# Shaping an antibody against a DUF1488 protein

The target is a DUF1488 domain-containing protein from Gammaproteobacteria, and the binder is an antibody Fv.

Target sequence: MNNEYRGMSVSAIKELVKNTDKNIVAIAKPYCGSFLQGQGYILNIVDGDQVFIVASYRSNMKLYKRADALLNDAHDMGLTSVRFDFEPNEN

Starting antibody: VH: QVQLVQSGAEVRKPGASVKVSCKASGDTFTNVIISWVRQAPGQGLEWMGSILPDEGKTAYAQKFQGRVTITADESTSTAYMELSSLRSEDTAIYYCARHDDNDGSDASWGKGTLVTVSS VL: DIQMTQSPSTLSASIGDRVTITCRASEGVSNWLAWYQQKPGKAPKLLIYKATNLQSGAPSRFSGSGSGTDFTLTISSLQPDDFATYYCQQQNKAPVTFGGGTKLEIK

The target site spans G33 to Q39, a stretch with a helical middle, plus loop residues Y57 to S59, K65 and R66. Antibody residues are labelled heavy or light and numbered sequentially along each chain. All structures and binding effects here are computed, not measured. Each round mutates the incumbent, the best design so far.

1. Heavy D27V + heavy T58K leaves predicted affinity about the same. The mutations remove a negative charge from CDR-H1 and add a positive one to CDR-H2, but neither design docks reliably enough to compare contacts. The starting antibody remains the incumbent.

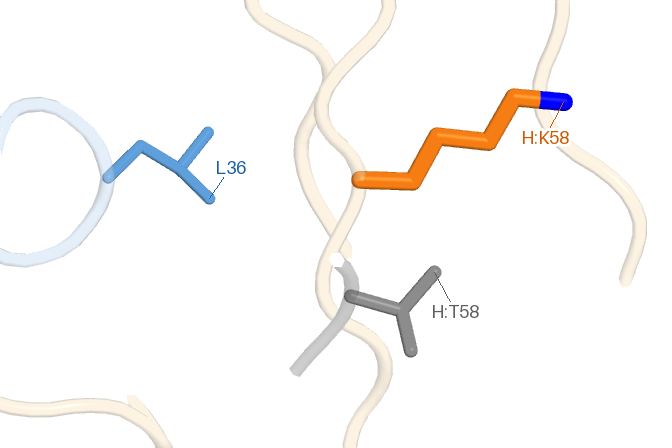
Heavy T58K near target L36, with the old side chain gray, the new one orange and the target blue. Dashes in these pictures mark polar contacts in a single prediction; the discussion ignores those that don't recur across predictions.

2. What heavy T28I + heavy I33V does to predicted binding is reduce it. In CDR-H1, one side chain turns nonpolar and another shrinks. With neither design confidently placed, contacts cannot explain the drop, and both mutations are discarded.

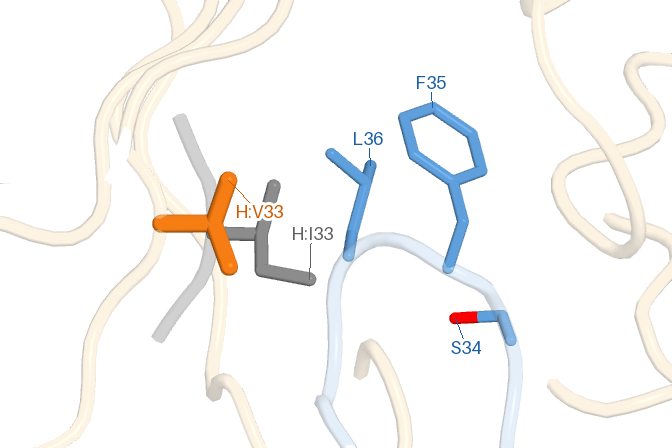
Heavy I33V with target S34, F35 and L36.

3. Grafting heavy D103S + light N92Q onto the incumbent leaves its modelled grip unchanged. The variant does find a defined pose: light Q92 hydrogen-bonds to the backbone of target G33 and pairs backbones with F35, while heavy S103 makes no lasting contact. The incumbent stays.

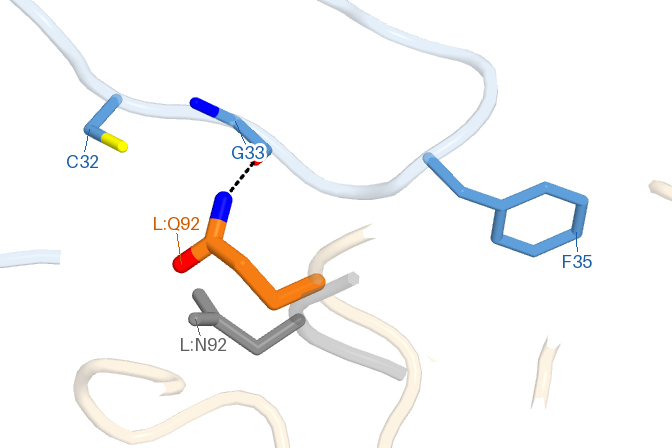
Light N92Q with target C32, G33 and F35.

4. Next is heavy N31E + heavy N102L, whose predicted binding is stronger than the incumbent's. An uncertain placement becomes a defined one, with heavy E31 hydrogen-bonding to target S56. In CDR-H3, heavy L102 bonds through its backbone to target Y31 and nestles against Q37, M61 and L63, a partly greasy patch that plausibly suits leucine. Both mutations carry forward.

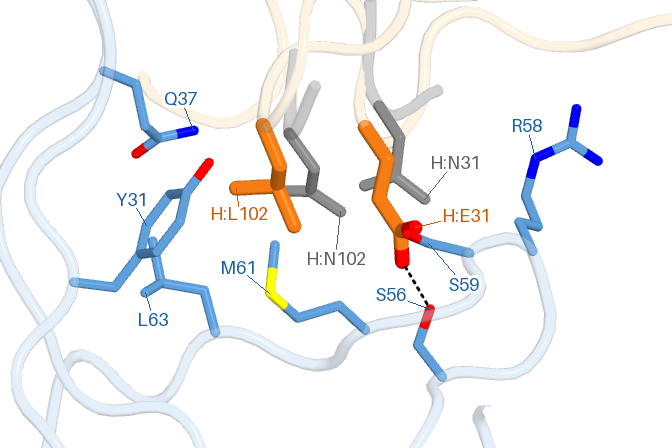
Heavy N31E + heavy N102L with target Y31, Q37, S56, M61 and L63.

5. In this round, heavy K57S + heavy R98Q renders the antibody no more or less sticky in the prediction. Serine only grazes target L36, where lysine packs and bonds to the backbone, while glutamine removes a positive charge near target R58. Lost contact and relieved repulsion may cancel. Neither mutation is kept.

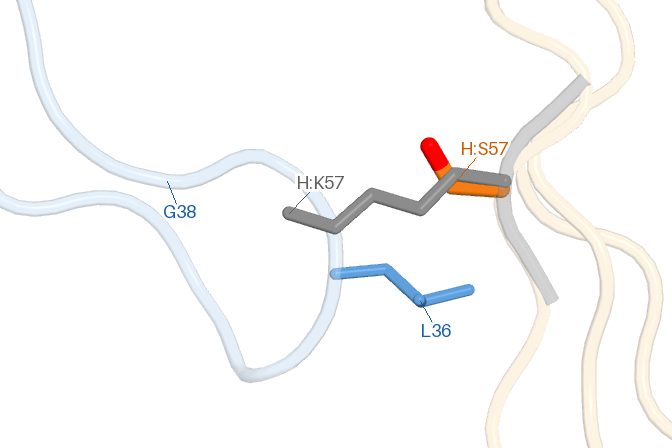
Heavy K57S with target L36 and G38.

6. Heavy E31S + light W32F compromises predicted affinity. In the incumbent, heavy E31 bonds to target S56, and light W32, in CDR-L1, lies against target G33 and S34. The smaller replacements may fall short of those partners, though the variant's pose is too uncertain to tell. It is dropped.

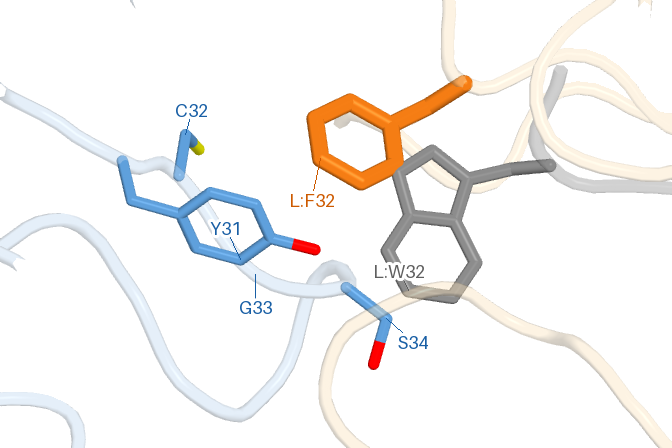
Light W32F with target Y31, C32, G33 and S34.

7. The expected effect of heavy I51Y + light K50G is to reduce binding. Heavy I51 only brushes target L36, while light K50, in CDR-L2, hydrogen-bonds to target Y31. Losing that bond or fitting in a bulky tyrosine could explain why no clear pose emerges. The incumbent holds.

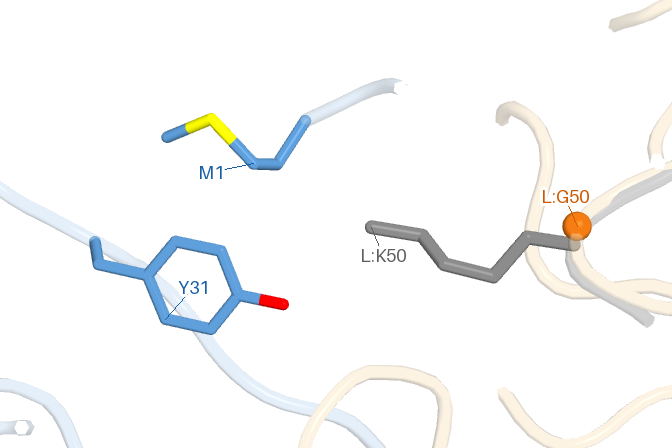
Light K50G laid onto the earlier design's pose, with target M1 and Y31.

8. Adding heavy E31H + heavy T58Y leaves the computed grip much as it is. Heavy H31 trades glutamate's bond to target S56 for packing against R58, perhaps an even exchange. Heavy Y58 skims target L36 just as threonine does. Neither is adopted.

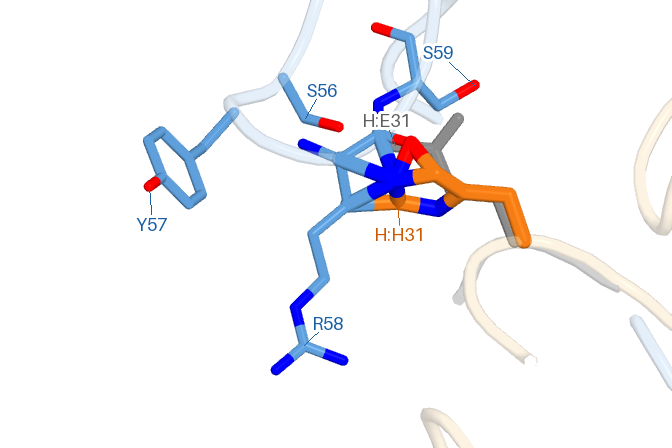
Heavy E31H with target S56 to S59, the old binder laid onto the new pose.

9. For heavy D27I + light Q91N, predicted binding is weaker than the incumbent's. Isoleucine cannot keep heavy D27's salt bridge to target R58. Light Q91, in CDR-L3, packs and pairs backbones with target F35, and a shorter amide may fit less well. The variant lacks a reliable pose and is set aside.

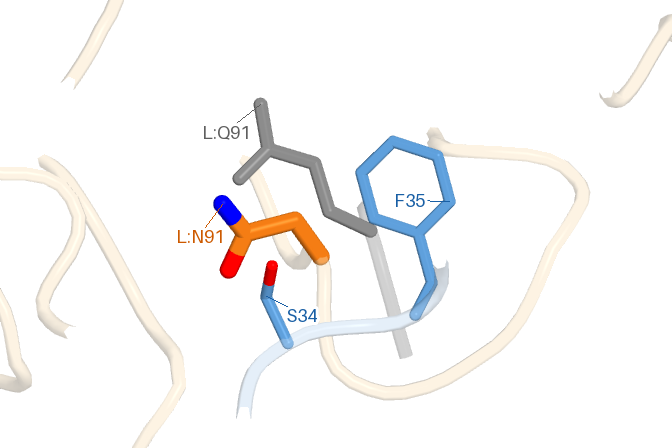
Light Q91N with target S34 and F35.

10. Here heavy L52Y + light N92Y makes the antibody far stickier in the model. Where leucine rests on target L36 and Q37, heavy Y52 hydrogen-bonds to the target's F35 backbone and covers G38. Light Y92 turns glancing contacts into packing on target S34 and a backbone pairing with F35. Broad rings plausibly suit small neighbours like glycine and serine. The pose also shifts: target R58 swaps its salt bridge with heavy D27 for bridges with heavy E31 and heavy D100, and heavy A59 meets target F35. Heavy E31 leaves target S56, and heavy E55 loses its bridge to target K65. Both tyrosines carry forward.

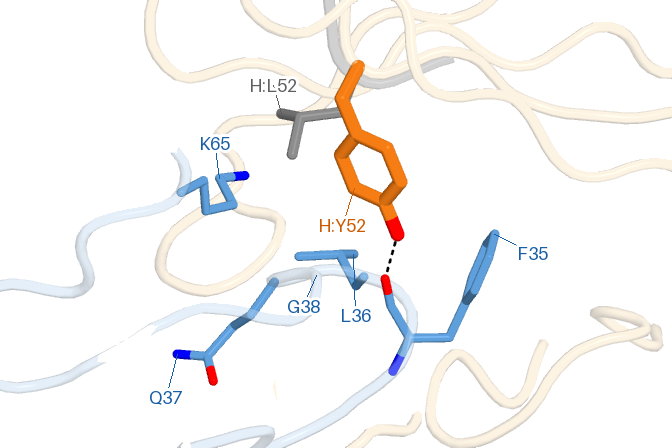
Heavy L52Y with target F35 to G38 and K65, the old binder laid onto the new pose.

11. Heavy E55N + heavy D100S boosts predicted affinity. Heavy N55 keeps the packing on target K65 and adds a hydrogen bond to its backbone. Heavy S100 holds target R58 by a hydrogen bond instead of a salt bridge, and heavy Y52 gains packing on target F35. With other acids nearby, neutral polar groups may suffice here. This becomes the incumbent.

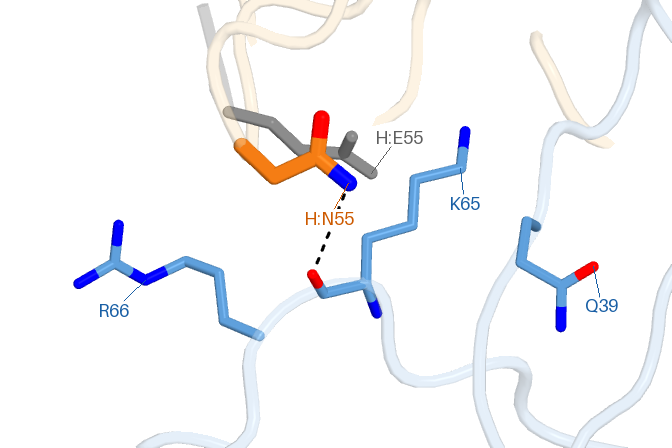
Heavy E55N with target Q39, K65 and R66.

12. What heavy E31N + light Y92G does to modelled binding is cut it sharply. Heavy N31 still packs and hydrogen-bonds with target R58, but loses the salt bridge and the bond to Y57. Light G92 keeps its backbone pairing with target F35 but no longer covers S34. Heavy Y52 and light W32 also lose packing on target F35 and L36, respectively. Charge, ring or both may matter, and the incumbent keeps them.

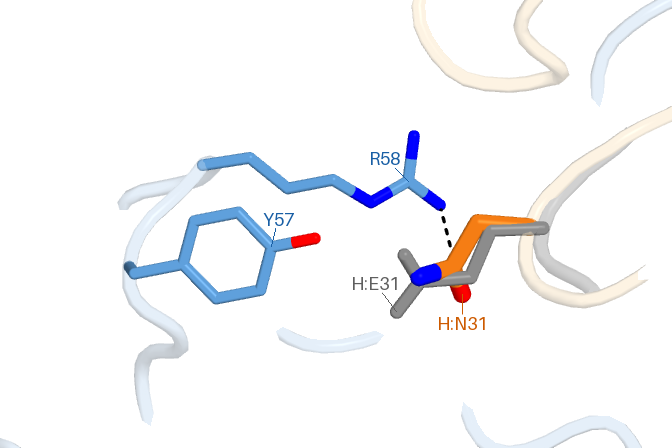
Heavy E31N with target Y57 and R58.

13. Grafting on heavy S50D + heavy D101G greatly loosens the predicted grip. Heavy S50 sits against target F35, probably a poor place for a charge, and glycine cannot supply heavy D101's salt bridges to target R58 and K65. No dependable pose remains, and the pair is rejected.

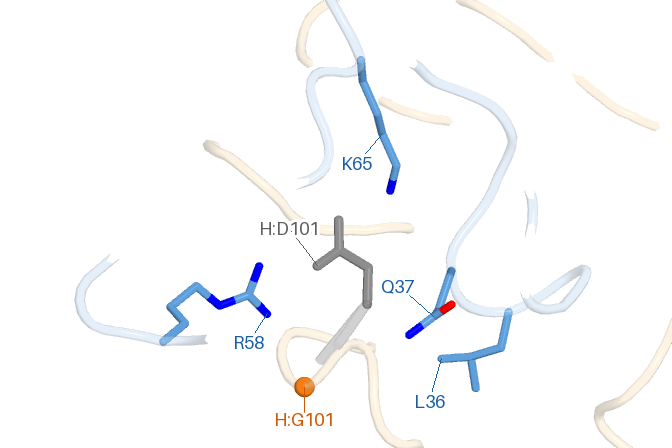
Heavy D101G laid onto the earlier design's pose, with target L36, Q37, R58 and K65.

14. With heavy S100T + heavy G104P, computed binding is far weaker than the incumbent's. Threonine loses serine's hydrogen bond to target R58, while proline presses on target Q37 where glycine only brushes L36. The pose shifts, perhaps because proline constrains CDR-H3. Heavy D27 regains its bridge to target R58, but heavy E31 and heavy D101 lose theirs. The incumbent stands.

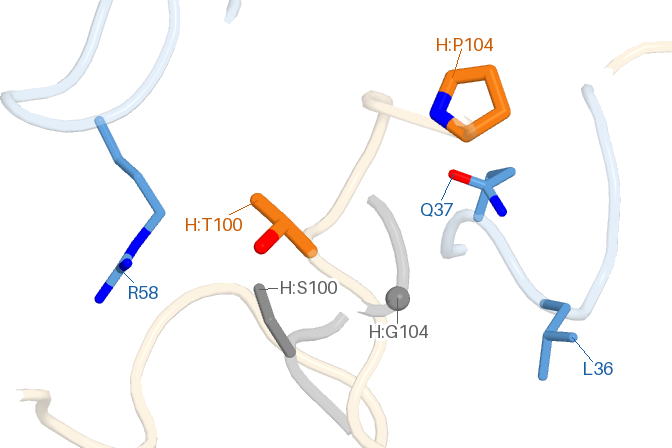
Heavy S100T + heavy G104P with target L36, Q37 and R58.

15. In this round, heavy N55H + heavy S100A is predicted to make the antibody much less sticky. Alanine lacks the hydroxyl that bonds to target R58, and histidine may not reproduce asparagine's fit against target K65 and its backbone. The variant cannot be placed with confidence and is discarded.

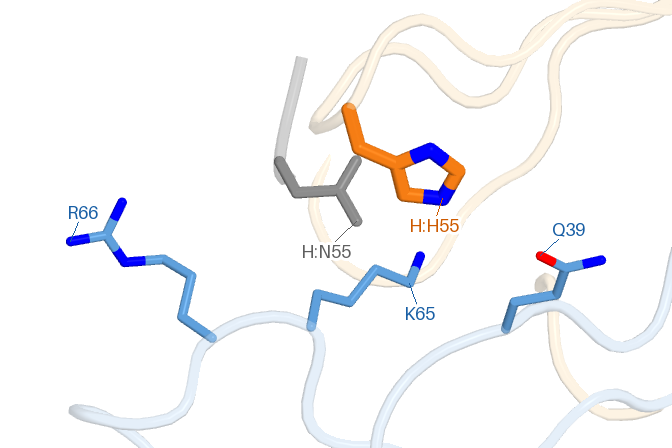
Heavy N55H with target Q39, K65 and R66.

16. Heavy D54E + heavy D103F severely compromises expected affinity. Heavy D54 lies against target K65 and bonds through its backbone to R66, whereas heavy D103 hardly reaches target L36. Extra bulk could disturb either loop, but without a settled pose the cause is unclear. Neither mutation stays.

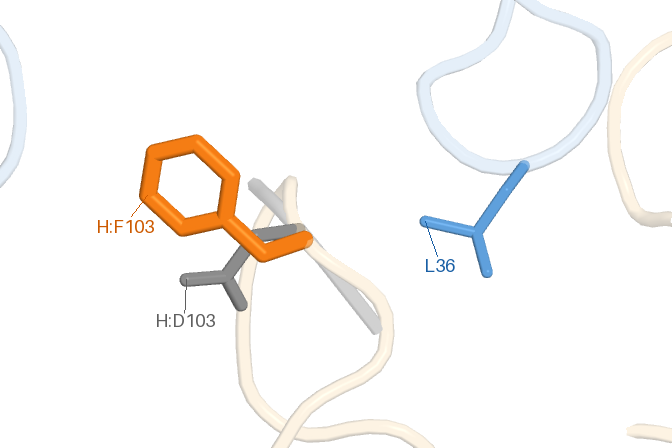
Heavy D103F laid onto the earlier design's pose, with target L36.

17. The effect of heavy E31N + heavy Y52L on predicted binding is a steep reduction. These reversions remove the charge that pairs with target R58 and the tyrosine that engages target F35 and G38. Either loss could be why the pose becomes uncertain. The incumbent is retained.

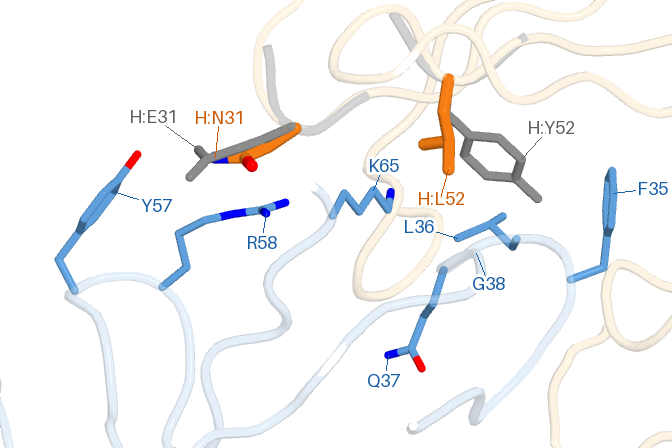
Heavy E31N + heavy Y52L laid onto the earlier design's pose, with target F35, G38, Y57 and R58.

18. Putting light Q91R + light A94N on the incumbent greatly loosens its modelled grip. Arginine gives up glutamine's packing and backbone pairing with target L36, bonding instead to S34 and Q37. Light N94 touches target F35 as alanine does, but the pose shifts: heavy I33 and heavy S50 come off that residue, and heavy Y52 loses its bond to it. The new contacts apparently cannot compensate, and the pair is dropped.

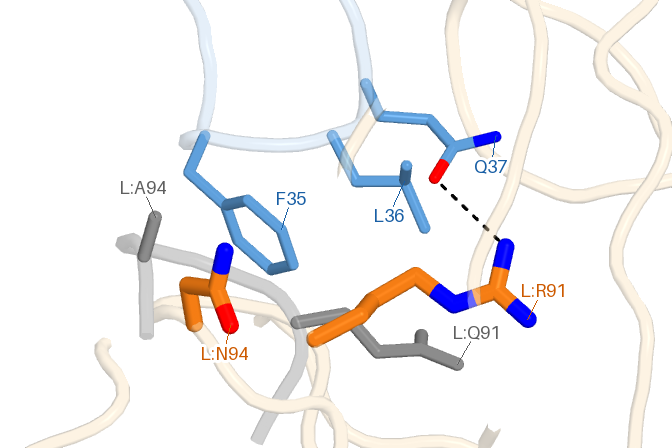
Light Q91R + light A94N with target F35, L36 and Q37.

The best design comes from round 11 and is predicted to bind far better than the start, with a confidently modelled interface. It carries heavy N31E + L52Y + E55N + D100S + N102L and light N92Y.

Final antibody: VH: QVQLVQSGAEVRKPGASVKVSCKASGDTFTEVIISWVRQAPGQGLEWMGSIYPDNGKTAYAQKFQGRVTITADESTSTAYMELSSLRSEDTAIYYCARHSDLDGSDASWGKGTLVTVSS VL: DIQMTQSPSTLSASIGDRVTITCRASEGVSNWLAWYQQKPGKAPKLLIYKATNLQSGAPSRFSGSGSGTDFTLTISSLQPDDFATYYCQQQYKAPVTFGGGTKLEIK

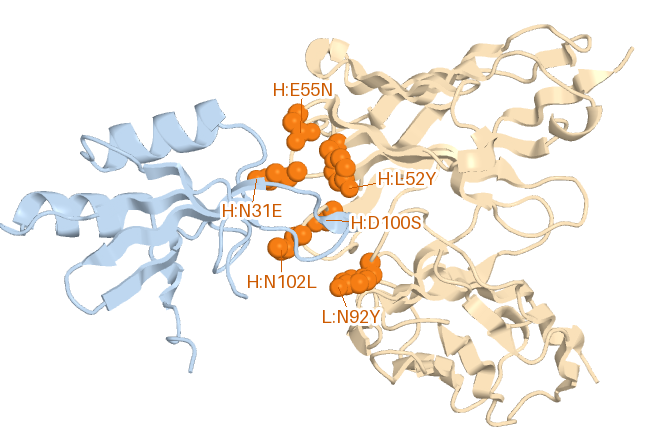
The final complex, with the target pale blue, the antibody pale orange and side chains that differ from the start as orange spheres.

What does this target want? The predictions favor a snug, uncharged pocket around target F35, lined by heavy I33, W47, S50, Y52 and A59 and light A94 and V96. Beside it, aromatic light W32 and Y92 cover target S34, while light Y92 and Q91 pair backbones with target F35 and L36.

For target R58 and K65, they favor acids at heavy 31, 54 and 101, compact hydrogen-bonding residues at heavy 55 and 100, and leucine at heavy 102 packing against the arginine. Since mutations come in pairs, individual contributions remain inferences. The predictions disfavor putting charge or bulk around target F35 and L36, removing the tyrosines or the acids that bridge to target R58 in the final pose, and placing proline at heavy 104.